# Changing a minibinder against a Uma2 family endonuclease

The target is a Uma2 family endonuclease from the Terrabacteria group, and its sequence here may cover just one domain.

Target sequence: MEYRGSGNDRHPFDQATAGGSVVSSWPGARSMARGKLVLTYQDYLQMPDDRNRREILGGDLYVTPAPSPLHQRVLANLAEVLNQWVRARAIGKVFPSPIDVILSQVDVVQPDLAYVSADRLQIVTGTGIQGAPDLVIEVLSPSTARLDRGHKMETYARFGVQEYWLIDPDDRVAEQHVLENQVFRLAARATGNQSLTCALLAGLIVDLSTVWE

Starting minibinder: MNIKKMTDDEVMDVVVEAFNYGSDLTLDQIEELFERAEEIKDEKARKKAIANLKYIYNRELDAQ

Co-folded model of the target and the binder:
């Protein structure tokens, strides 16, 4: 199912899950015309608390293994740069994974890094981020790259994430995508020891030579 | 296996194992597990079984 940009149109099961309790039971064998069942945030809360990342995109569950040490080192370096910048200017907050970002009852994600601007911090609750962060950063791995470049990118765009970075530690490539007309446009690509700037955070310069190690 | 005669704990064991490690359960058996899981008395266990069974069902359906 593709989001077409018009109003309130959601997957039929999505609308039946308002409040969560409406679909506490499955519809029975006769009404299961052998089509896929929609998983919701309430189902997500029942998943194992293990080292796997679990995400729901359009009602489908995606399971990813725990990240590598390289992935985590790159993430830590990025988080340090962004968090220091953002804190020094009191312009919002940076959140590294694991963190739940609830975009809808059928879209629940765990981005590697999220930034929420100061005037939008009301979406940050004790249970997670209840809405689209302003910036999302995903550090790619072989197991996640297709999802991060495909369905997740489309989902982030649909819910209004303004800027999306894809960081490839294996190829040492950083891509800046900026939201335009509900679709991400590749605004910049930096490689190796080049620097990347952020459209949302004017004046921020990320020296990638400090990120890859 | 006779799913209708399983205890609540036996249902939970089957569902959790299938969720974590895969299974050779058929779609018919998964549907029967759904019906039995609705009868689980403990609300937390019932919700967990149903959520896990949704995933197990979708995984088996995709394999068809």
């Amino acid at each position: 199912m593709e989001y077409r940009g018009s109003g309130n149109d959601r997957h039929p099961f999505d609308q039946a899950t308002a409040g969560g309790s409406v679909v506490s039971s499955w519809p029975g064998a006769r009404s299961m015309a052998r089509g896929k069942l929609v998983l919701t945030y309430q189902d997500y809360l029942q998943m194992p608390d293990d080292r796997n990342r679990r995400e729901i995109l359009g009602g489908d569950l995606y399971v990813t293994p725990a990240p590598s040490p390289l992935h985590q080192r790159v993430l830590a370096n990025l988080a340090e740069v962004l968090n220091q910048w953002v804190r020094a200017r009191a312009i919002g907050k940076v959140f590294p994974s694991p963190i739940d970002v609830i975009l809808s009852q059928v879209d629940v994600v765990q981005p590697d890094l999220a930034y929420v601007s100061a005037d939008r911090l009301q979406i940050v609750t004790g249970t997670g981020i209840q809405g689209a962060p302003d910036l999302v950063i995903e550090v790619l791995s072989p197991s996640t790259a297709r999802l991060d470049r495909g369905h997740k990118m489309e989902t982030y765009a649909r819910f209004g994430v303004q800027e999306y970075w894809l960081i490839d530690p294996d190829d040492r490539v950083a891509e800046q995508h900026v939201l335009e007309n509900q679709v991400f446009r590749l605004a910049a690509r930096a490689t190796g020891n080049q620097s990347l700037t952020c459209a949302l955070l004017a004046g921020l310069i990320v020296d990638l030579s400090t990120v890859w190690e | 296996m006779n799913i209708k005669k399983m205890t609540d704990d036996e249902v939970m064991d089957v569902v959790v194992e299938a969720f974590n490690y895969g299974s050779d359960l058929t779609l018919d058996q998964i549907e029967e597990l759904f019906e039995r899981a609705e009868e689980i008395k403990d609300e937390k266990a019932r919700k967990k079984a149903i959520a896990n069974l949704k995933y197990i069902y979708n995984r088996e359906l995709d394999a068809q």

All structures and binding outcomes below are in silico predictions, not measurements.

## Round 1: Leu61 to Phe

The first change is Leu61 to Phe, in the binder's third helix. The leucine rests against a target loop at Arg34, Gly35 and Lys36.

The Phe61 form of the binder is predicted to grip the target far less tightly. The model finds no reliable placement for it, so there are no new contacts to read. Both residues are hydrophobic, which suggests a problem of shape: a broad, rigid ring may not fit where leucine lies against the loop. The starting design remains the incumbent, the best design so far.

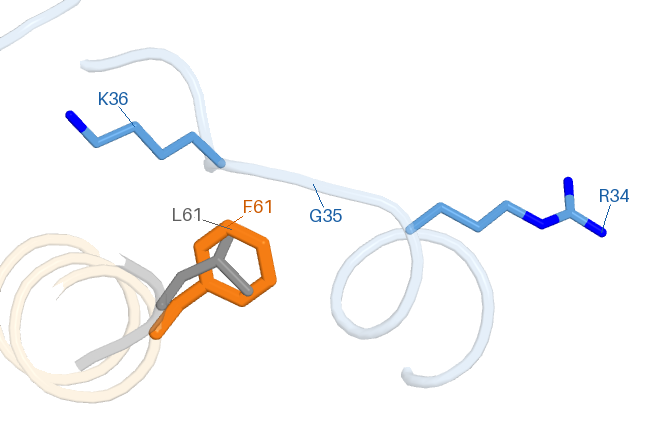
Leu61 to Phe beside target Arg34, Gly35 and Lys36, with the old side chain in gray, the new one in orange and target residues in blue. In every panel, a dashed line is a polar contact in that particular model; the text follows the consensus of the predictions, so the two can differ.

## Round 2: Tyr57 to Asn

Binder Tyr57, one turn back along the same helix, lies against the target's Arg34 and Leu37. It changes to the smaller, polar Asn.

Asn57 appears inconsequential for predicted binding. It still touches target Leu37, meets Ala33 in place of Arg34, and forms a hydrogen bond to the backbone of Gly35. Binder Leu27 also loses touch with target Arg34. The new bond plausibly offsets the lost packing, but with no clear gain the incumbent stays.

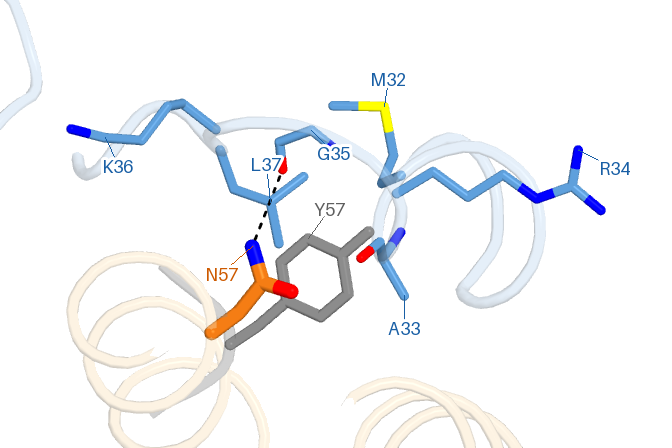
Tyr57 to Asn, with the target stretch from Met32 to Leu37.

## Round 3: Ala51 to Glu

Ala51 to Glu alters a third-helix residue whose methyl group sits against Asp43 and Gln46 on a target helix.

With Glu51, the predicted association with the target seems to deteriorate sharply, and no convincing complex emerges. Glutamate probably needs more room than this spot offers, and it would bring a negative charge up to target Asp43. This one variant cannot separate size from charge. Ala51 is kept.

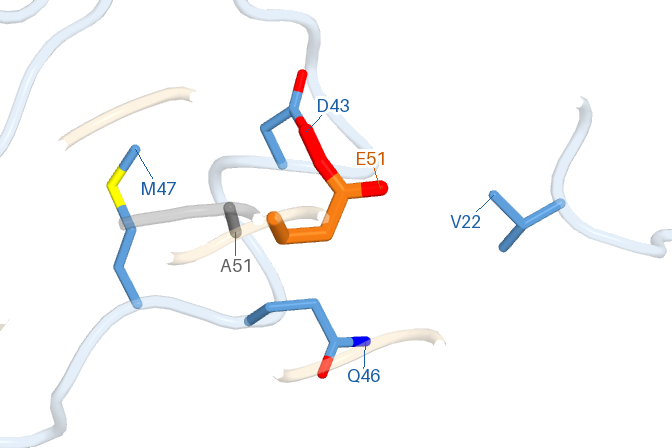
Ala51 to Glu near target Val22, Asp43, Gln46 and Met47.

## Round 4: Tyr57 to Leu

Binder Tyr57, which contacts target Arg34 and Leu37, now changes to Leu.

The Leu57 form is expected to hold the target much less tightly, and the model cannot place it with confidence. Loss of the ring alone is an unlikely cause, since the similarly sized asparagine is tolerated. Leucine, however, offers neither tyrosine's flat face nor a polar group, and the site may need at least one of them. The incumbent keeps Tyr57.

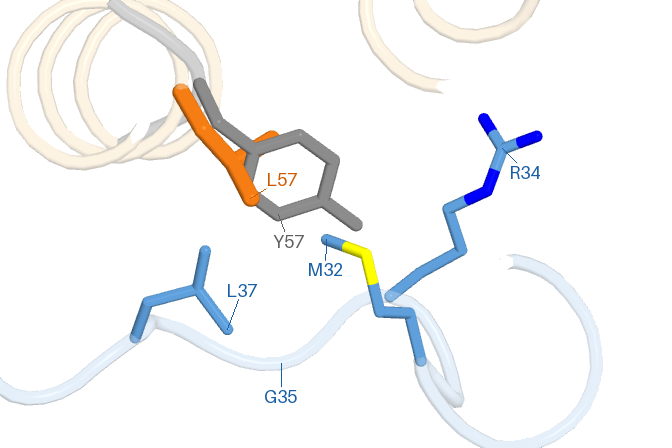
Tyr57 to Leu laid onto the earlier design's pose, with target Met32, Arg34, Gly35 and Leu37.

## Round 5: Asn58 to Leu

Asn58, in the binder's third helix, touches target Lys36 and Leu37 and hydrogen bonds to the Leu37 backbone. The change is to Leu.

Leu58 appears strongly detrimental to computed binding, leaving no dependable bound structure. Leucine is close to asparagine in size, but its side chain cannot form hydrogen bonds. It would likely cover a polar piece of target backbone without giving it a partner. Asn58 stays.

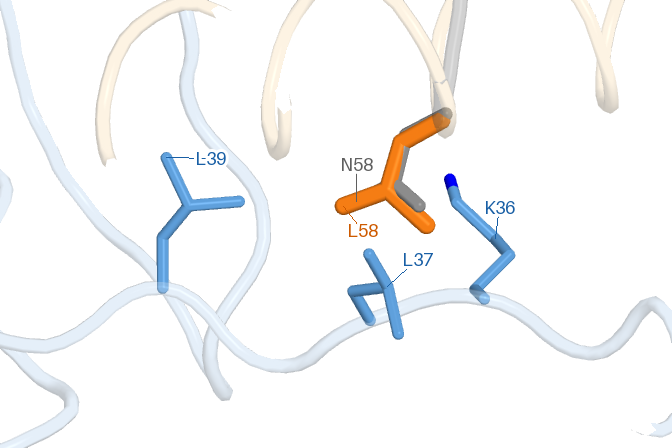
Asn58 to Leu placed on the earlier design's pose, beside target Lys36, Leu37 and Leu39.

## Round 6: Lys54 to Gln

Lys54 to Gln removes a positive charge from the third helix. The lysine lies along target Leu37, Leu39 and Asp43, hydrogen bonds to the backbone of Val38, and forms a salt bridge with Asp43.

With Gln54, the modelled association seems to weaken drastically, and the binder has no well-defined position. Lysine suits this patch because its hydrocarbon stem can meet the leucines while its charged tip reaches the acid. Glutamine is shorter and neutral, so it probably cannot do both jobs. The change is dropped.

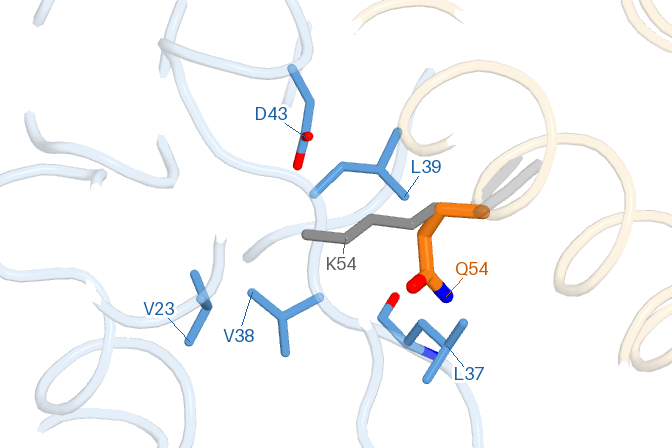
Lys54 to Gln overlaid on the earlier design's pose, with target Val23, Leu37, Val38, Leu39 and Asp43.

## Round 7: Phe34 to Leu

In the binder's second helix, Phe34 presses against target Trp26 and Leu37. It changes to Leu, which is smaller but still hydrophobic.

The Leu34 form is predicted to grip the target more tightly. The leucine only grazes target Leu37, the binder shifts its position, and binder Glu31 comes away from target Trp26. These reduced contacts do not explain the gain, though less bulk may let the rest of the binder settle better. The Leu34 design becomes the incumbent.

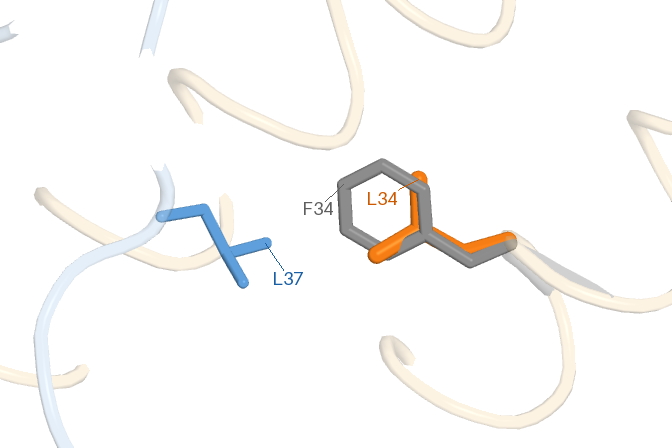
Phe34 to Leu beside target Leu37, with the old binder laid onto the new pose.

## Round 8: Asn58 to Asp

Binder Asn58 still touches target Lys36 and Leu37 and bonds to the Leu37 backbone. Changing it to Asp keeps the shape but replaces the amide with a carboxylate.

Asp58 appears highly detrimental to predicted binding, and no credible complex is found. Aspartate can accept hydrogen bonds but normally cannot donate them, and its charge would sit near target Asp60. Taken with the leucine result, this suggests that the site needs asparagine's ability to donate a bond. The incumbent is unchanged.

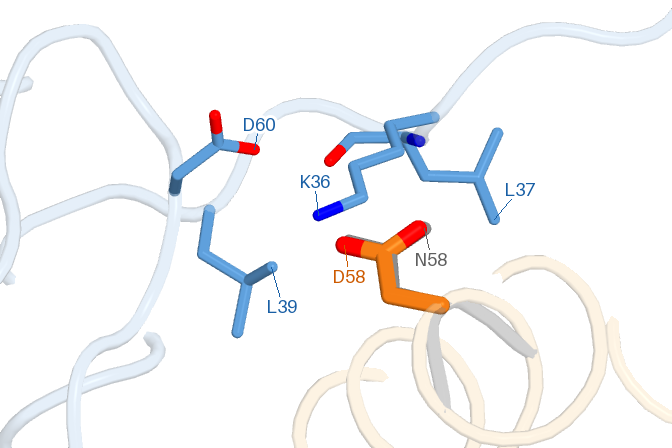
Asn58 to Asp set on the earlier design's pose, with target Lys36, Leu37, Leu39 and Asp60.

## Round 9: Lys44 to Tyr

Lys44 to Tyr changes a third-helix residue that only brushes target Gln46.

With Tyr44, the computed association seems to deteriorate. The tyrosine makes the same glancing contact, so the contacts offer no explanation. The cause might be the lost charge or an effect on the binder's own helix. Lys44 is retained.

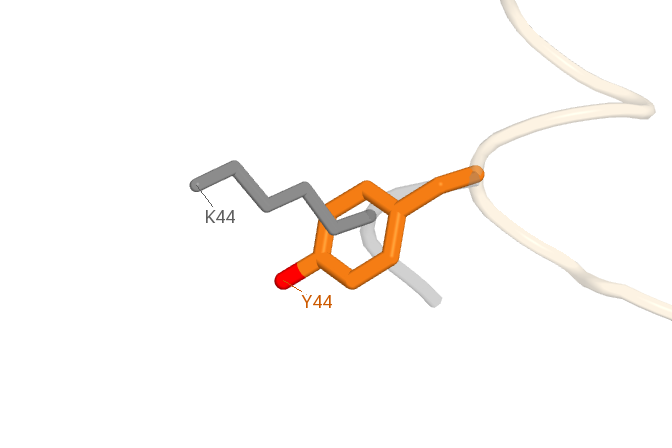
Lys44 to Tyr, with no target residue close enough to be drawn.

## Round 10: Asn52 to Met

Asn52, also in the third helix, makes only faint contact with target Gln46 and Met47. It changes to Met.

The Met52 form is expected to hold the target more tightly. Methionine itself only skims target Met47, but the binder moves and its Leu34 now meets target Trp26. A nonpolar side chain may be a better neighbor for Met47, and methionine generally favors helices more than asparagine does, so part of the benefit could be indirect. The new incumbent carries Leu34 and Met52.

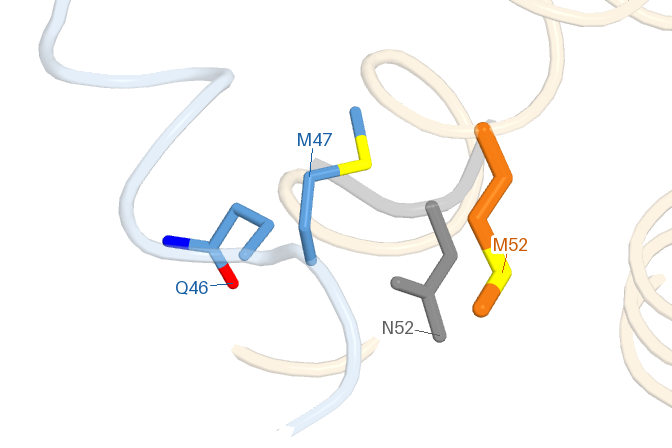
Asn52 to Met beside target Gln46 and Met47.

## Round 11: Tyr57 to Val

In this incumbent, binder Tyr57 packs against target Leu37 alone. It changes to Val.

Val57 appears detrimental to modelled binding. Valine keeps the Leu37 contact, and the binder shifts so that its Asn58 gains a hydrogen bond to target Asp60, yet the design still falls behind. Like leucine, valine has neither a ring nor a polar group, which fits the idea that a purely aliphatic side chain is inadequate here. Tyr57 stays.

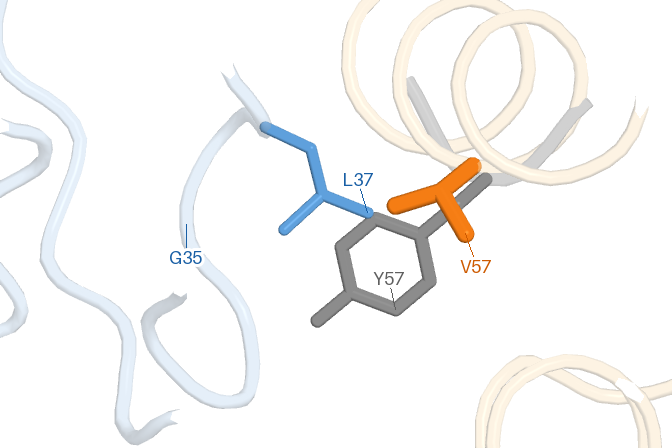
Tyr57 to Val with target Gly35 and Leu37, the old binder laid onto the new pose.

## Round 12: Lys4 to Pro

Lys4 to Pro falls in a loop near the binder's N-terminus, where the lysine makes no lasting contact with the target.

With Pro4, the predicted association seems to hold. The binder's placement shifts, but proline does not engage the target either. A loop away from the interface can presumably absorb a stiffer backbone at little cost. The incumbent keeps Lys4.

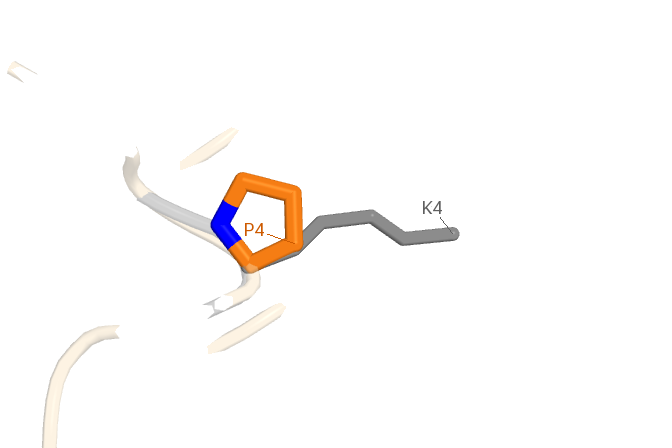
Lys4 to Pro, with the old binder laid onto the new pose and no target residue near enough to show.

## Round 13: Met52 to Tyr

Binder Met52, which lightly touches target Met47, changes to Tyr.

The Tyr52 form is predicted to grip the target more tightly. The binder adjusts its position, and the tyrosine packs against both Met47 and Pro48 of the target, the same pair that binder Phe19 contacts. Aromatic rings pair well with methionine and proline, so the progression from Asn to Met to Tyr plausibly reflects an increasingly good match to this nonpolar patch. The incumbent now carries Leu34 and Tyr52.

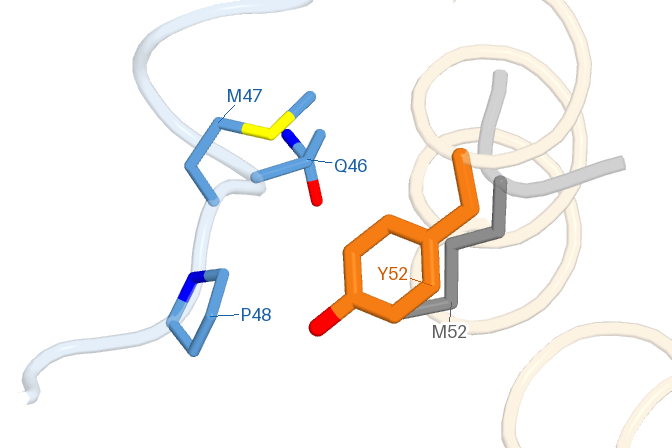
Met52 to Tyr beside target Gln46, Met47 and Pro48.

## Round 14: Asn58 to Phe

Asn58 to Phe puts a large ring in place of the binder residue that touches target Lys36 and Leu37 and bonds to the Leu37 backbone.

Phe58 appears severely detrimental to computed binding. The ring contacts target Leu37, Leu39, Asp60 and Leu61, but the hydrogen bond is gone and the binder moves. Binder Leu34 gains target Leu37, and binder Tyr55 trades target Val63 for Met47 and Arg54. Binder Glu31 and Leu61 lose their packing with target Trp26 and Arg34, respectively.

As with Leu and Asp at this position, the side chain has no hydrogen bond donor, and extra packing apparently cannot make up for that. Asn58 remains.

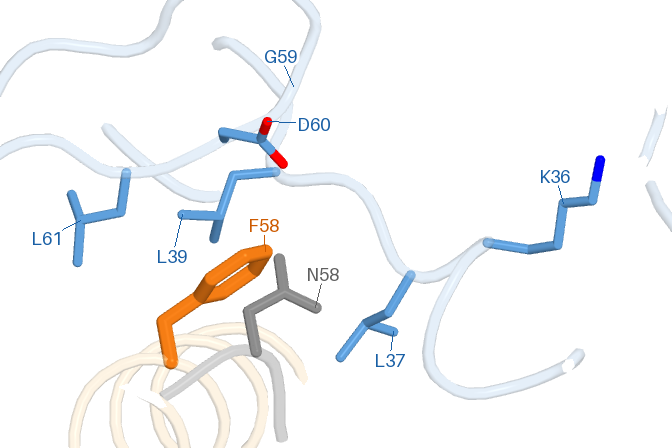
Asn58 to Phe among target Lys36, Leu37, Leu39, Gly59, Asp60 and Leu61.

## Round 15: Glu31 to Phe

Glu31, in the second helix, lies against target Trp26 and forms a salt bridge with target Arg34. It changes to Phe.

With Phe31, the modelled association seems to hold. The ring finds no stable partner, and binder Leu27 and Leu61 both lose their packing against target Arg34. The contacts do not show why these losses cost so little, although binder Asp28, which also pairs with Arg34, may make the Glu31 bridge dispensable. The incumbent stays.

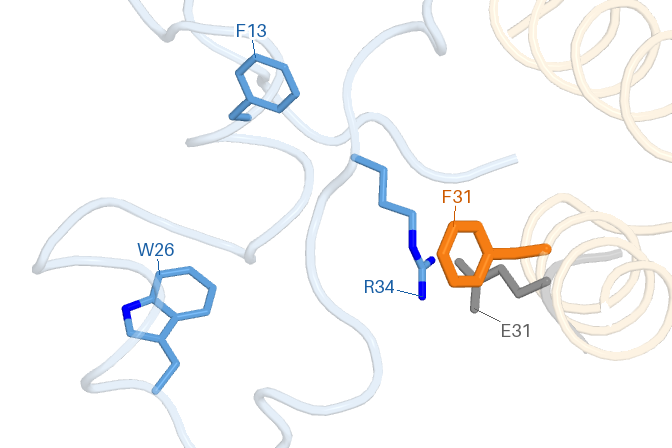
Glu31 to Phe with target Phe13, Trp26 and Arg34.

## Round 16: Glu35 to Leu

Binder Glu35, a turn further along the second helix, just grazes target Trp26. It changes to Leu.

The Leu35 form is expected to grip the target about as tightly as the incumbent. Leucine makes no persistent target contact, and binder Glu31 slips off target Trp26. A hydrophobic residue probably adds little when it cannot settle against a partner. Glu35 is kept.

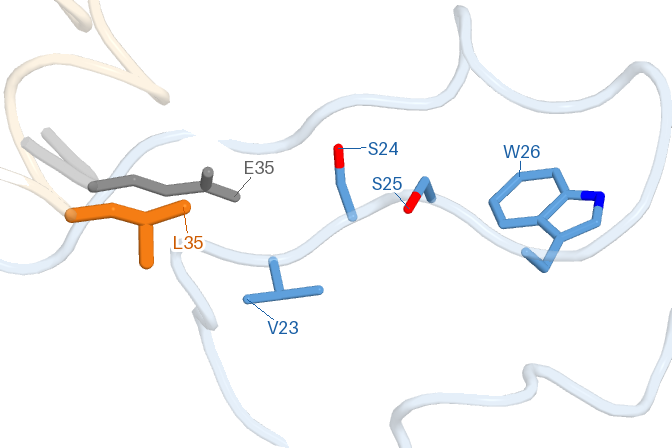
Glu35 to Leu near target Val23, Ser24, Ser25 and Trp26.

## The resulting design

The best design is the incumbent from round 13. It differs from the start by Phe34 to Leu and Asn52 to Tyr, the latter reached by way of Met. It is predicted to bind far better than the starting design, and the model is confident in its interface.

Final sequence: MNIKKMTDDEVMDVVVEAFNYGSDLTLDQIEELLERAEEIKDEKARKKAIAYLKYIYNRELDAQ

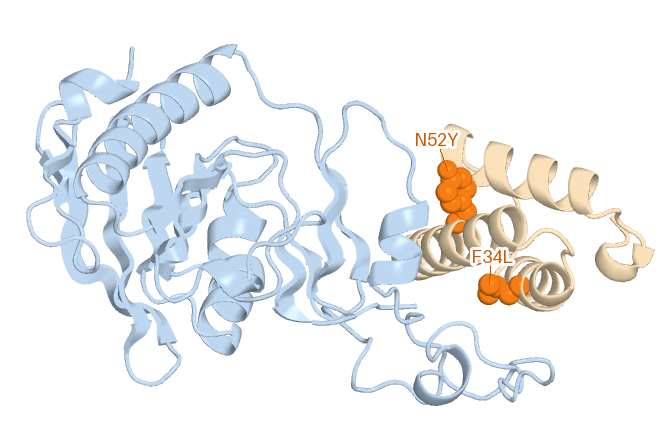
The final complex, with the target in pale blue, the binder in pale orange and the side chains that differ from the start as orange spheres.

## What this target wants from a binder

The predictions favor a binder whose third helix lies against the target's Arg34 to Leu39 loop and the neighboring Asp43 and Gln46. They favor Lys54 on the binder, with its long stem and positive tip, and Asn58, with a neutral amide suited to the target's backbone. Binder position 51 does best as a small alanine and position 61 as leucine, though each is compared with only one alternative. Position 57 accepts Tyr or Asn.

The predicted gains come from an aromatic ring at binder position 52, facing target Met47 and Pro48, and from leucine in place of phenylalanine at binder position 34. Binder Phe19, Leu27 and Tyr55 add packing, while binder Asp28 and Asp62 pair with target Arg34 and Lys36, but none of these is tested by a change.

On the binder, the predictions argue against Glu at 51, Gln at 54, Leu or Val at 57, Leu, Asp or Phe at 58, Phe at 61 and Tyr at 44. Hydrophobic replacements at 31 and 35, like proline at 4, bring no clear predicted benefit. Overall, the predictions favor preserving the polar anchors at 54 and 58 and adding nonpolar surface where it meets a matching patch on the target.